Scientist: The target is the sulfur carrier protein ThiS, from the Bacteroidota/Chlorobiota group: MKVRVNSEKYELNDGDRVIALLKRLDLEGKKGFAVAVNAEVVPRSRWSDFLLHEEDEIIIISAAQGG

The starting binder is this nanobody: QVKLQESGGGLVQPGGSLRLSCASSVPLSSITVWGWYRQAPGKQRELVAGIFDNGITYYADSVKGRFTISRDDAKNTVFLQMNSLTTEDTAVYYCNAQSVYGDDVLTYWGQGTQVTVSS

Here is the predicted structure of the unmutated complex.
């Protein structure tokens, strides 16, 4: 399946969750950022079970100001 | 607490335009994403548009090309410019803020402003 991450196209496997994307981007285990899917922020506790779909728009953005 | 106040709703003819405003009690940059949602009678609330602190925007397919979300950080205000309105755009429009705090997402809603598109 194809998704967009910060406006760049990525190809993922069908059934991939947010955490799988983060592993491919070398962001797993890093802090100070937020993930939104289609403009809805996904809490960190949901990254392992939040399914991604074809053409999802994913935004990864700094969130250090809250932390 | 974050307080959001919408304004700019009203009655407009099909094909018309409206500009919604959302005044925020906090700096816009303290929020991860600003959004506009709408709820028509008998329907579930749906996301219309979002704007992130880095300036990236998102639009629902039903409004792409007709609606523009924007922000004025100096005035602590988020806008929704709505052009080419149809009766299907009739709804209460809500300003929304989503902020990350630790592992949690904190969500804030305005009171809503009515938009009615009718002949």
């Amino acid at each position: 399946m194809k998704v967009r991450v910060n406006s760049e196209k990525y190809e993922l496997n069908d059934g991939d969750r947010v955490i799988a994307l983060l592993k491919r981007l070398d962001l797993e285990g890093k802090k100070g950022f937020a993930v939104a899917v289609n403009a809805e922020v996904v809490p960190r506790s949901r990254w392992s079970d939040f399914l991604l779909h074809e053409e999802d728009e994913i935004i990864i953005i700094s969130a250090a100001q809250g932390g | 607490q974050v307080k959001l106040q919408e304004s700019g709703g009203g009655l407009v003819q099909p094909g018309g335009s409206l500009r919604l405003s959302c005044a925020s009690s906090v700096p816009l940059s303290s929020i991860t994403v600003w959004g506009w949602y709408r709820q028509a009678p008998g329907k579930q609330r749906e996301l219309v548009a979002g704007i992130f602190d880095n300036g990236i925007t998102y639009y629902a397919d039903s409004v792409k090309g007709r609606f523009t979300i924007s922000r004025d950080d100096a005035k602590n205000t988020v806008f929704l410019q709505m052009n080419s309105l149809t009766t299907e755009d009739t709804a209460v429009y809500y300003c929304n803020a989503q902020s990350v705090y630790g592992d949690d997402v904190l969500t804030y809603w305005g009171q809503g402003t009515q938009v009615t598109v009718s002949s």

How does it sit, numbering each chain sequentially rather than by an antibody scheme?

Colleague: Every structure and effect here is computed, with no experimental confirmation. In the binder's CDR2, Phe52 lies against target Ala36, Ala39, Ile59 and Ile61, and Tyr58 against target Asn38, Ala39 and Glu57. Its CDR1 places Thr32 on target Val41 and Ile61. In its CDR3, Gln98 hydrogen-bonds to the backbone of target Ala39 and Val41, and Asp103 forms a salt bridge with target Arg44. This is our reference until a variant betters it.

Scientist: Can you tell me whether changing the binder's tyrosine 58 to glycine improves or worsens binding?

Colleague: It greatly worsens predicted binding. No reliable pose emerges, plausibly because glycine leaves no side chain to cover target Asn38, Ala39 and Glu57.

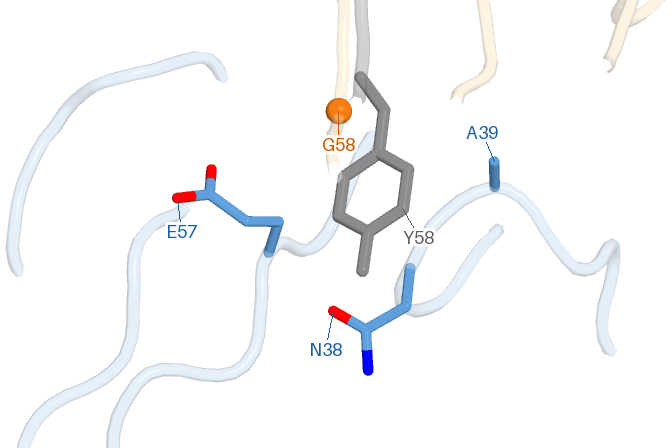
Tyrosine 58 to glycine, with the old side chain gray, the new residue orange, and target Asn38, Ala39 and Glu57 blue. Only one of the repeated predictions is pictured each time, with dashes for its possible hydrogen bonds; the text follows the consensus of the predictions, so the two can differ.

Scientist: Would tyrosine 58 to phenylalanine be considered an affinity-maturing change?

Colleague: No, it erodes predicted affinity. The ring still meets target Asn38, Ala39 and Glu57, so the missing hydroxyl may matter beside these mostly polar neighbors.

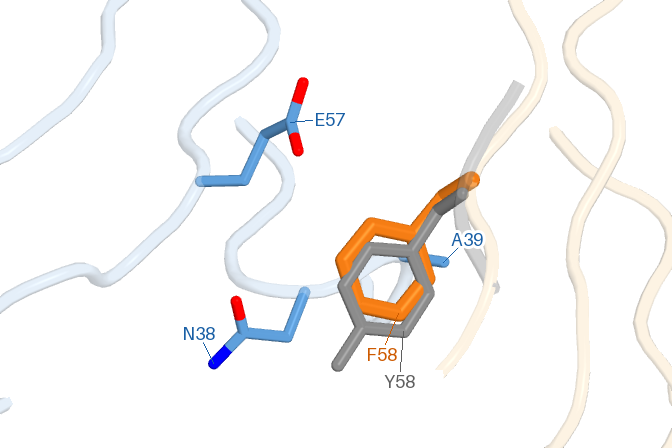
Tyrosine 58 to phenylalanine, beside target Asn38, Ala39 and Glu57.

Scientist: Suppose threonine 32 to aspartate, asparagine 54 to serine and aspartate 103 to serine are introduced together. What happens to binding?

Colleague: It is predicted to weaken. Binder position 32 keeps target Ile61 but loses Val41, position 54 leaves target Ile61, and Ser103 only grazes target Arg44. The lost salt bridge is a plausible cost, but no change is isolated.

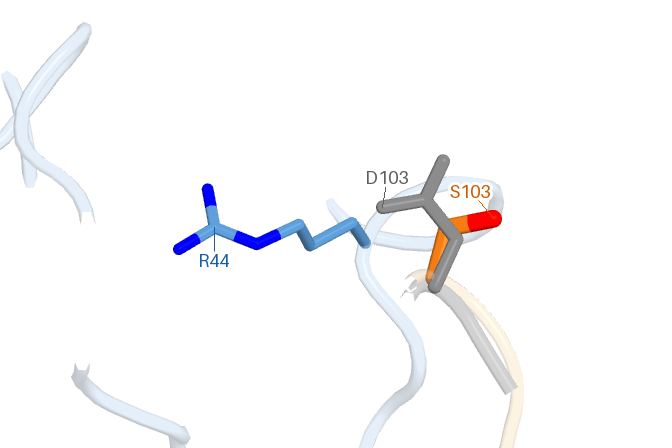
Aspartate 103 to serine, beside target Arg44.

Scientist: Is the binder worse than the reference after tyrosine 58 to arginine?

Colleague: Yes, it is predicted to bind worse. Arginine gains a hydrogen bond to target Asn38 and a salt bridge with Glu57, but gives up Ala39, and binder Val100 leaves target Ala63. Complementary charge apparently cannot replace the ring's fit.

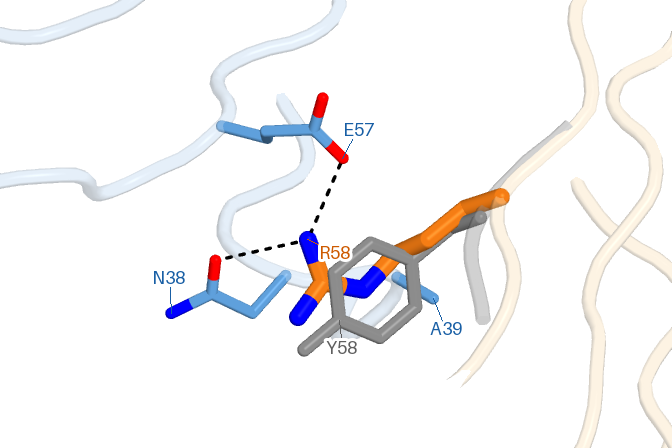
Tyrosine 58 to arginine, with target Asn38, Ala39 and Glu57.

Scientist: Could you tell me whether tyrosine 58 to serine, valine 100 to isoleucine and aspartate 103 to leucine together improve affinity?

Colleague: No, predicted affinity drops sharply, and the binder has no dependable placement. Both the ring beside target Asn38 and the charge facing target Arg44 are gone, though neither loss can be separated from the change near target Ala63.

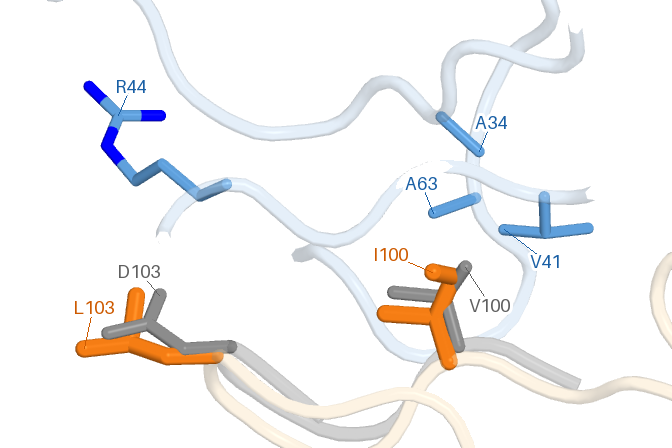
Valine 100 to isoleucine and aspartate 103 to leucine, with target Ala34, Val41, Arg44 and Ala63.

Scientist: What's the binding outcome of phenylalanine 52 to valine?

Colleague: A predicted reduction. Valine keeps target Ile59 and Ile61 but no longer reaches Ala36 or Ala39. Binder Val33 settles onto target Ala39 and Val41, seemingly without making up for the ring's broad hydrophobic coverage.

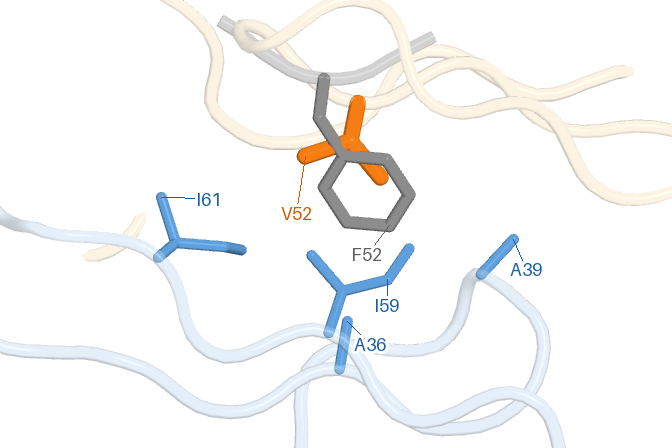
Phenylalanine 52 to valine, with target Ala36, Ala39, Ile59 and Ile61.

Scientist: Do phenylalanine 52 to tryptophan, tyrosine 58 to tryptophan and tyrosine 101 to threonine together improve or worsen binding?

Colleague: They worsen modelled binding severely, leaving no trustworthy pose. Two larger rings may crowd target Ala39, which both original rings touch, but the tyrosine on target Gly66 is also gone.

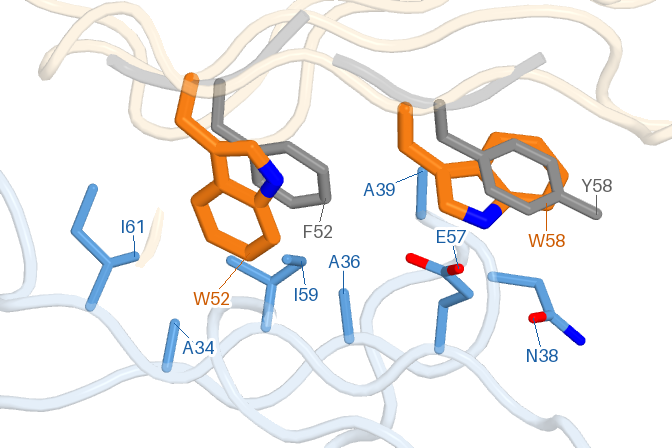
Phenylalanine 52 to tryptophan and tyrosine 58 to tryptophan, with target Ala36, Asn38, Ala39, Glu57, Ile59 and Ile61.

Scientist: Would combining phenylalanine 52 to tryptophan, tyrosine 58 to lysine and tyrosine 101 to phenylalanine mature affinity?

Colleague: No, it erodes computed affinity heavily, and the binder's placement is uncertain. Tryptophan may fit poorly over target Ile59 and Ile61, although removing the ring beside target Glu57 could also be responsible.

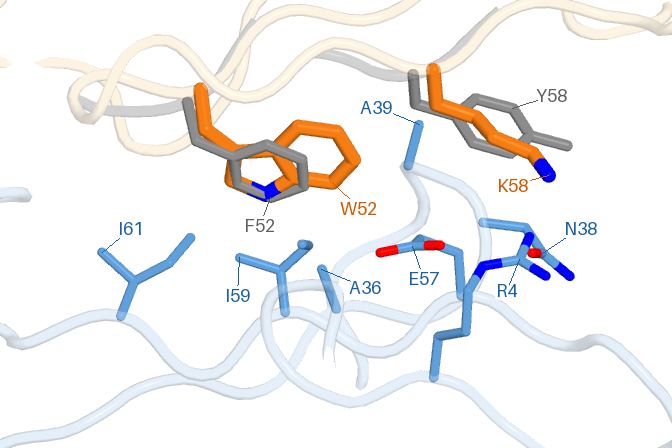
Phenylalanine 52 to tryptophan and tyrosine 58 to lysine, with target Ala36, Asn38, Ala39, Glu57, Ile59 and Ile61.

Scientist: Suppose the binder takes phenylalanine 52 to methionine, tyrosine 58 to glutamine and glutamine 98 to valine. What happens?

Colleague: Binding is expected to weaken greatly. There is no reliable pose to inspect, but two rings around target Ala39 disappear, and valine's side chain cannot hydrogen-bond to the target backbone as glutamine's does.

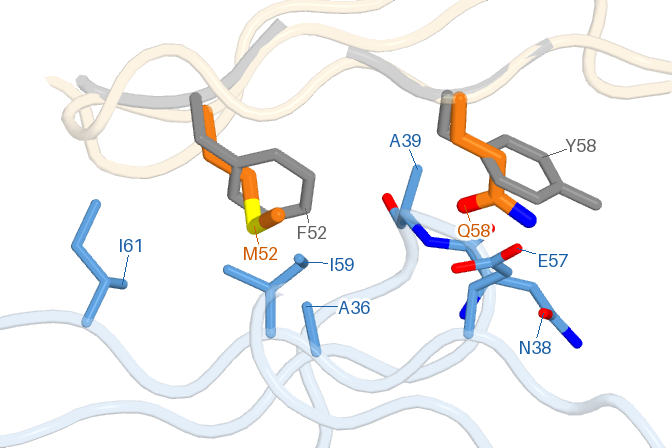
Phenylalanine 52 to methionine and tyrosine 58 to glutamine, laid onto the reference pose, with target Ala36, Asn38, Ala39, Glu57, Ile59 and Ile61.

Scientist: Is the binder worse than the reference after valine 33 to tyrosine?

Colleague: Yes, it is predicted to bind far worse. Valine only brushes target Ala39 and Val41, yet tyrosine leaves no credible pose. A light contact apparently need not mean room for a ring.

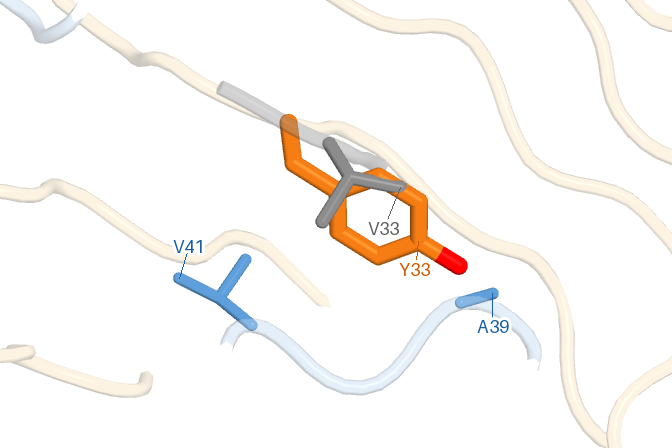
Valine 33 to tyrosine, beside target Ala39 and Val41.

Scientist: Could you tell me whether threonine 32 to proline improves affinity?

Colleague: No, modelled affinity drops. Proline retains target Ile61 but loses Val41, and binder Val100 leaves target Ala63. Its constrained backbone may suit this loop poorly.

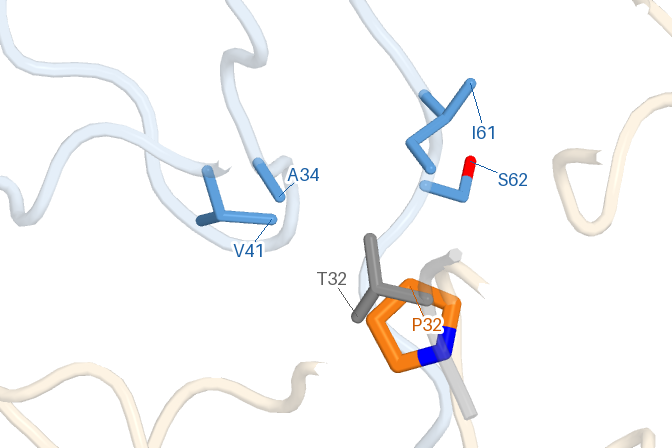
Threonine 32 to proline, with target Ala34, Val41, Ile61 and Ser62.

Scientist: What's the outcome of aspartate 53 to asparagine, tyrosine 58 to glutamine and tyrosine 101 to phenylalanine together?

Colleague: No meaningful predicted shift, so the starting design remains the reference. Binder Asn53 now skims target Ile61, Gln58 trades ring packing for a hydrogen bond to target Ala39's backbone, and Phe101 lets go of target Gly66. Gains and losses may cancel; in this combination, position 58 manages without a ring.

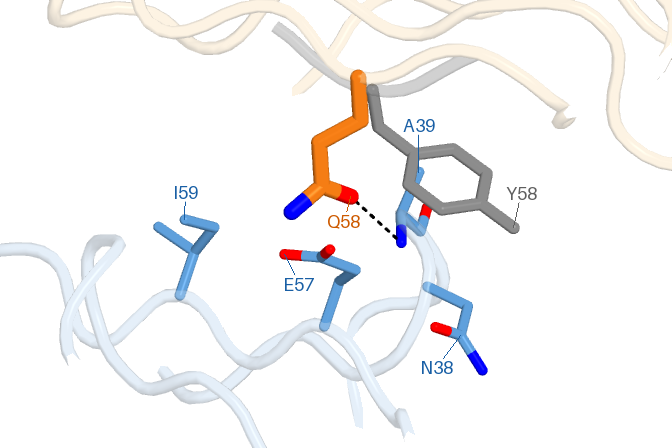
Tyrosine 58 to glutamine, with target Asn38, Ala39, Glu57 and Ile59.

Scientist: Can you tell me whether aspartate 53 to tyrosine improves or worsens binding?

Colleague: It improves predicted binding, and this variant becomes the reference. Aspartate has no consistent contact, whereas tyrosine rests against target Ile61 and Gln65 and hydrogen-bonds to Ser62's backbone. That seems to outweigh binder Thr32 leaving target Val41 and binder Val100 leaving target Ala63.

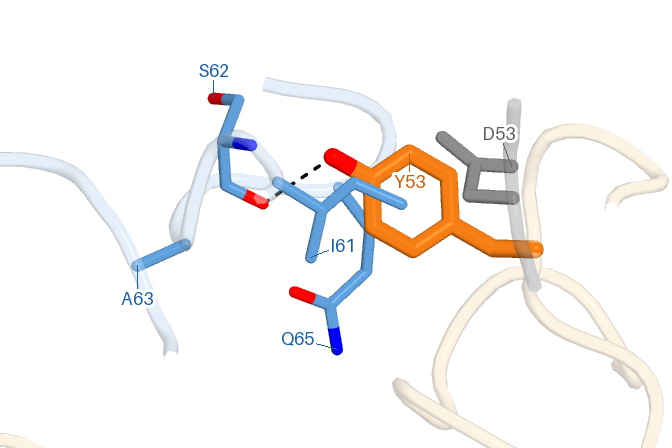
Aspartate 53 to tyrosine, with target Ile61, Ser62, Ala63 and Gln65.

Scientist: Would serine 30 to aspartate, threonine 32 to tyrosine and asparagine 54 to aspartate together count as affinity-maturing?

Colleague: No, they erode predicted affinity steeply. Binder position 32 exchanges a hydrogen bond to target Gln65 for packing against Ala34 and Ile61. Binder position 30 loses its backbone hydrogen bond to target Gln65, position 54 leaves target Ile61, and Asp103 loses its backbone pairing with target Arg44. These losses may outweigh the gains, but no single change can be blamed.

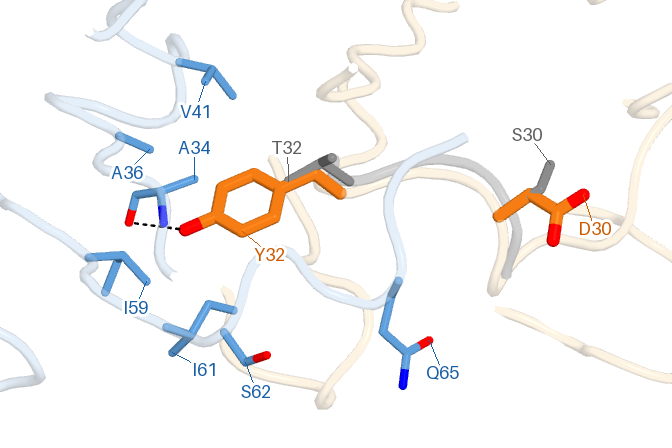
Threonine 32 to tyrosine and serine 30 to aspartate, with target Ala34, Val41, Ile61 and Gln65.

Scientist: Suppose threonine 32 to phenylalanine is introduced. What happens to binding?

Colleague: It is expected to improve, and the change joins Tyr53 in the reference. Threonine's hydrogen bond to target Gln65 gives way to a ring across target Ala34, Val41 and Ile61. A large nonpolar side chain probably suits that hydrophobic patch.

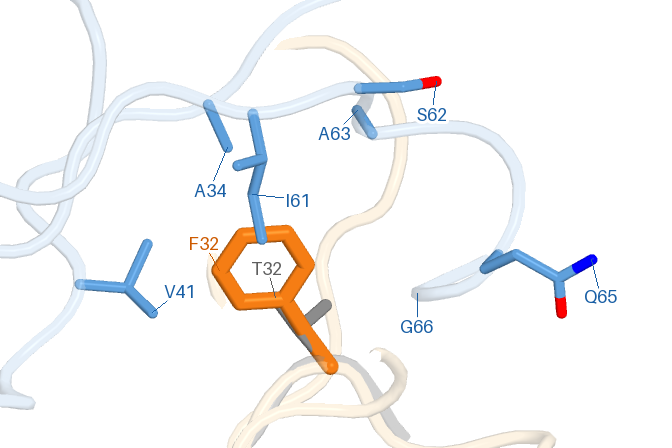
Threonine 32 to phenylalanine, with target Ala34, Val41, Ile61 and Gln65.

Scientist: Is the binder worse than this reference after tyrosine 53 to phenylalanine?

Colleague: Yes, its computed binding is far worse. The ring keeps target Ile61, but the Gln65 contact and the hydrogen bond to Ser62's backbone vanish. Only the hydroxyl differs, suggesting that it anchors the ring.

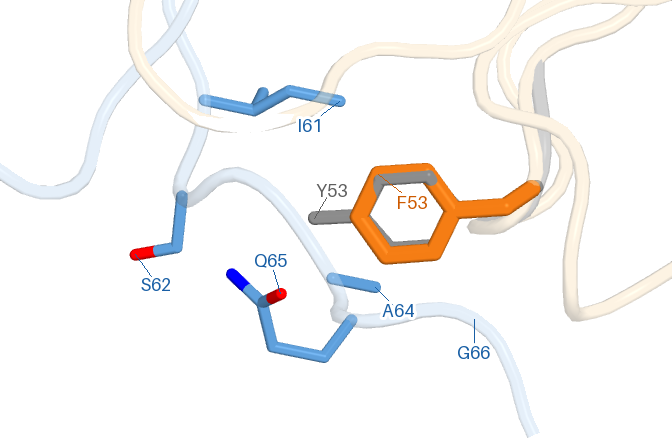
Tyrosine 53 to phenylalanine, with target Ile61, Ser62 and Gln65.

Scientist: Could you tell me whether tyrosine 58 to histidine, serine 99 to tyrosine and threonine 107 to asparagine together improve affinity?

Colleague: Yes, predicted affinity improves, and all three enter the reference. Histidine keeps target Asn38 and Ala39 and now hydrogen-bonds to Glu57. Binder position 99 newly grazes target Gln65, position 107 still lacks a steady contact, and Val100 gains target Val41. The hydrogen bond is a plausible contributor, but the credit belongs to the set.

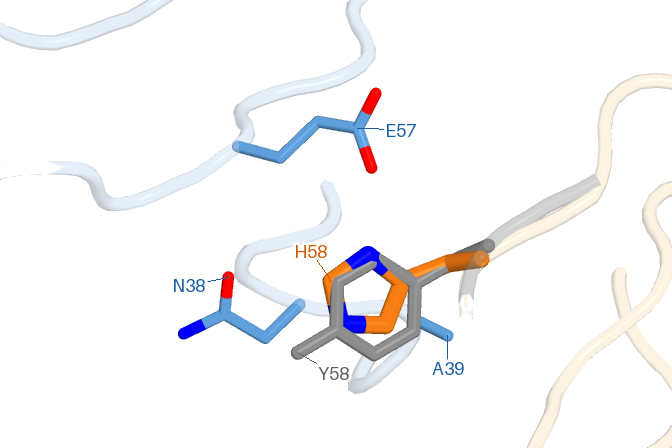
Tyrosine 58 to histidine, with target Asn38, Ala39 and Glu57.

Scientist: What's the binding outcome of asparagine 54 to valine?

Colleague: No meaningful shift is predicted, so the reference keeps asparagine. Valine sits against target Ile61, which asparagine only brushes. Perhaps the binder's neighboring rings already cover that residue well.

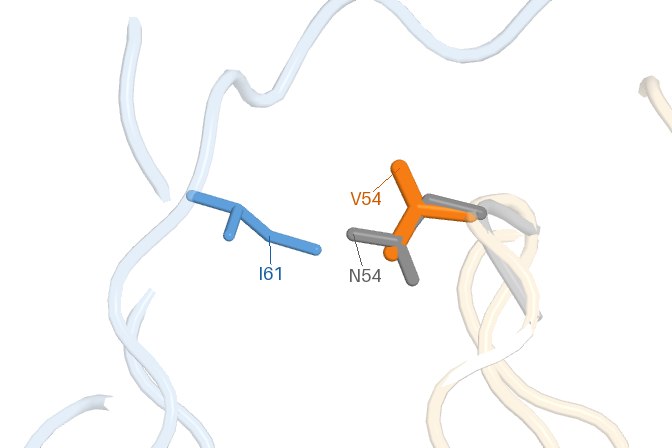
Asparagine 54 to valine, beside target Ile61.

Scientist: Which design is best overall?

Colleague: The variant carrying Phe32, Tyr53, His58, Tyr99 and Asn107, which has a confidently modelled interface and is predicted to bind far better than the start: QVKLQESGGGLVQPGGSLRLSCASSVPLSSIFVWGWYRQAPGKQRELVAGIFYNGITHYADSVKGRFTISRDDAKNTVFLQMNSLTTEDTAVYYCNAQYVYGDDVLNYWGQGTQVTVSS

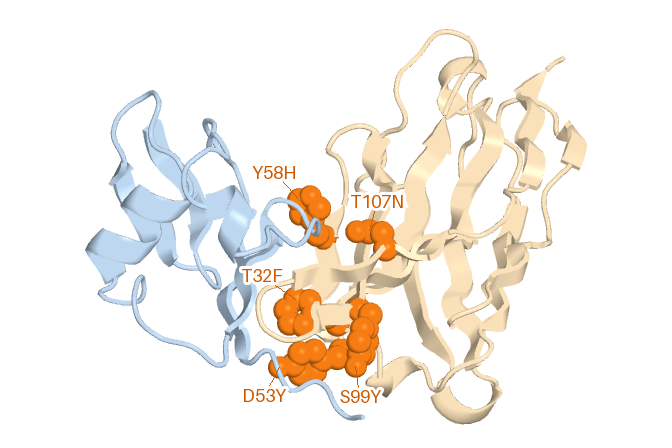
The whole final complex, with the target pale blue, the binder pale orange and side chains that differ from the start as orange spheres.

Scientist: What does this target want from a binder?

Colleague: The predictions favor rings over its hydrophobic surface, with hydrogen bonds alongside. Binder Phe32 and Phe52 together cover target Ala34, Ala36, Ala39, Val41, Ile59 and Ile61. Binder position 53 favors tyrosine, whose hydroxyl can reach target Ser62's backbone. At binder position 58, a polar ring, tyrosine or histidine, suits target Asn38, Ala39 and Glu57, though glutamine is tolerated in one combination.

The best design also keeps Gln98 on the target backbone and Asp103 paired with target Lys31 and Arg44, although no variant changes either alone. In the binder, the predictions argue against proline at 32, tyrosine's bulk at 33, shrinking 52 to valine, removing the hydroxyl at 53, and glycine, phenylalanine or arginine at 58.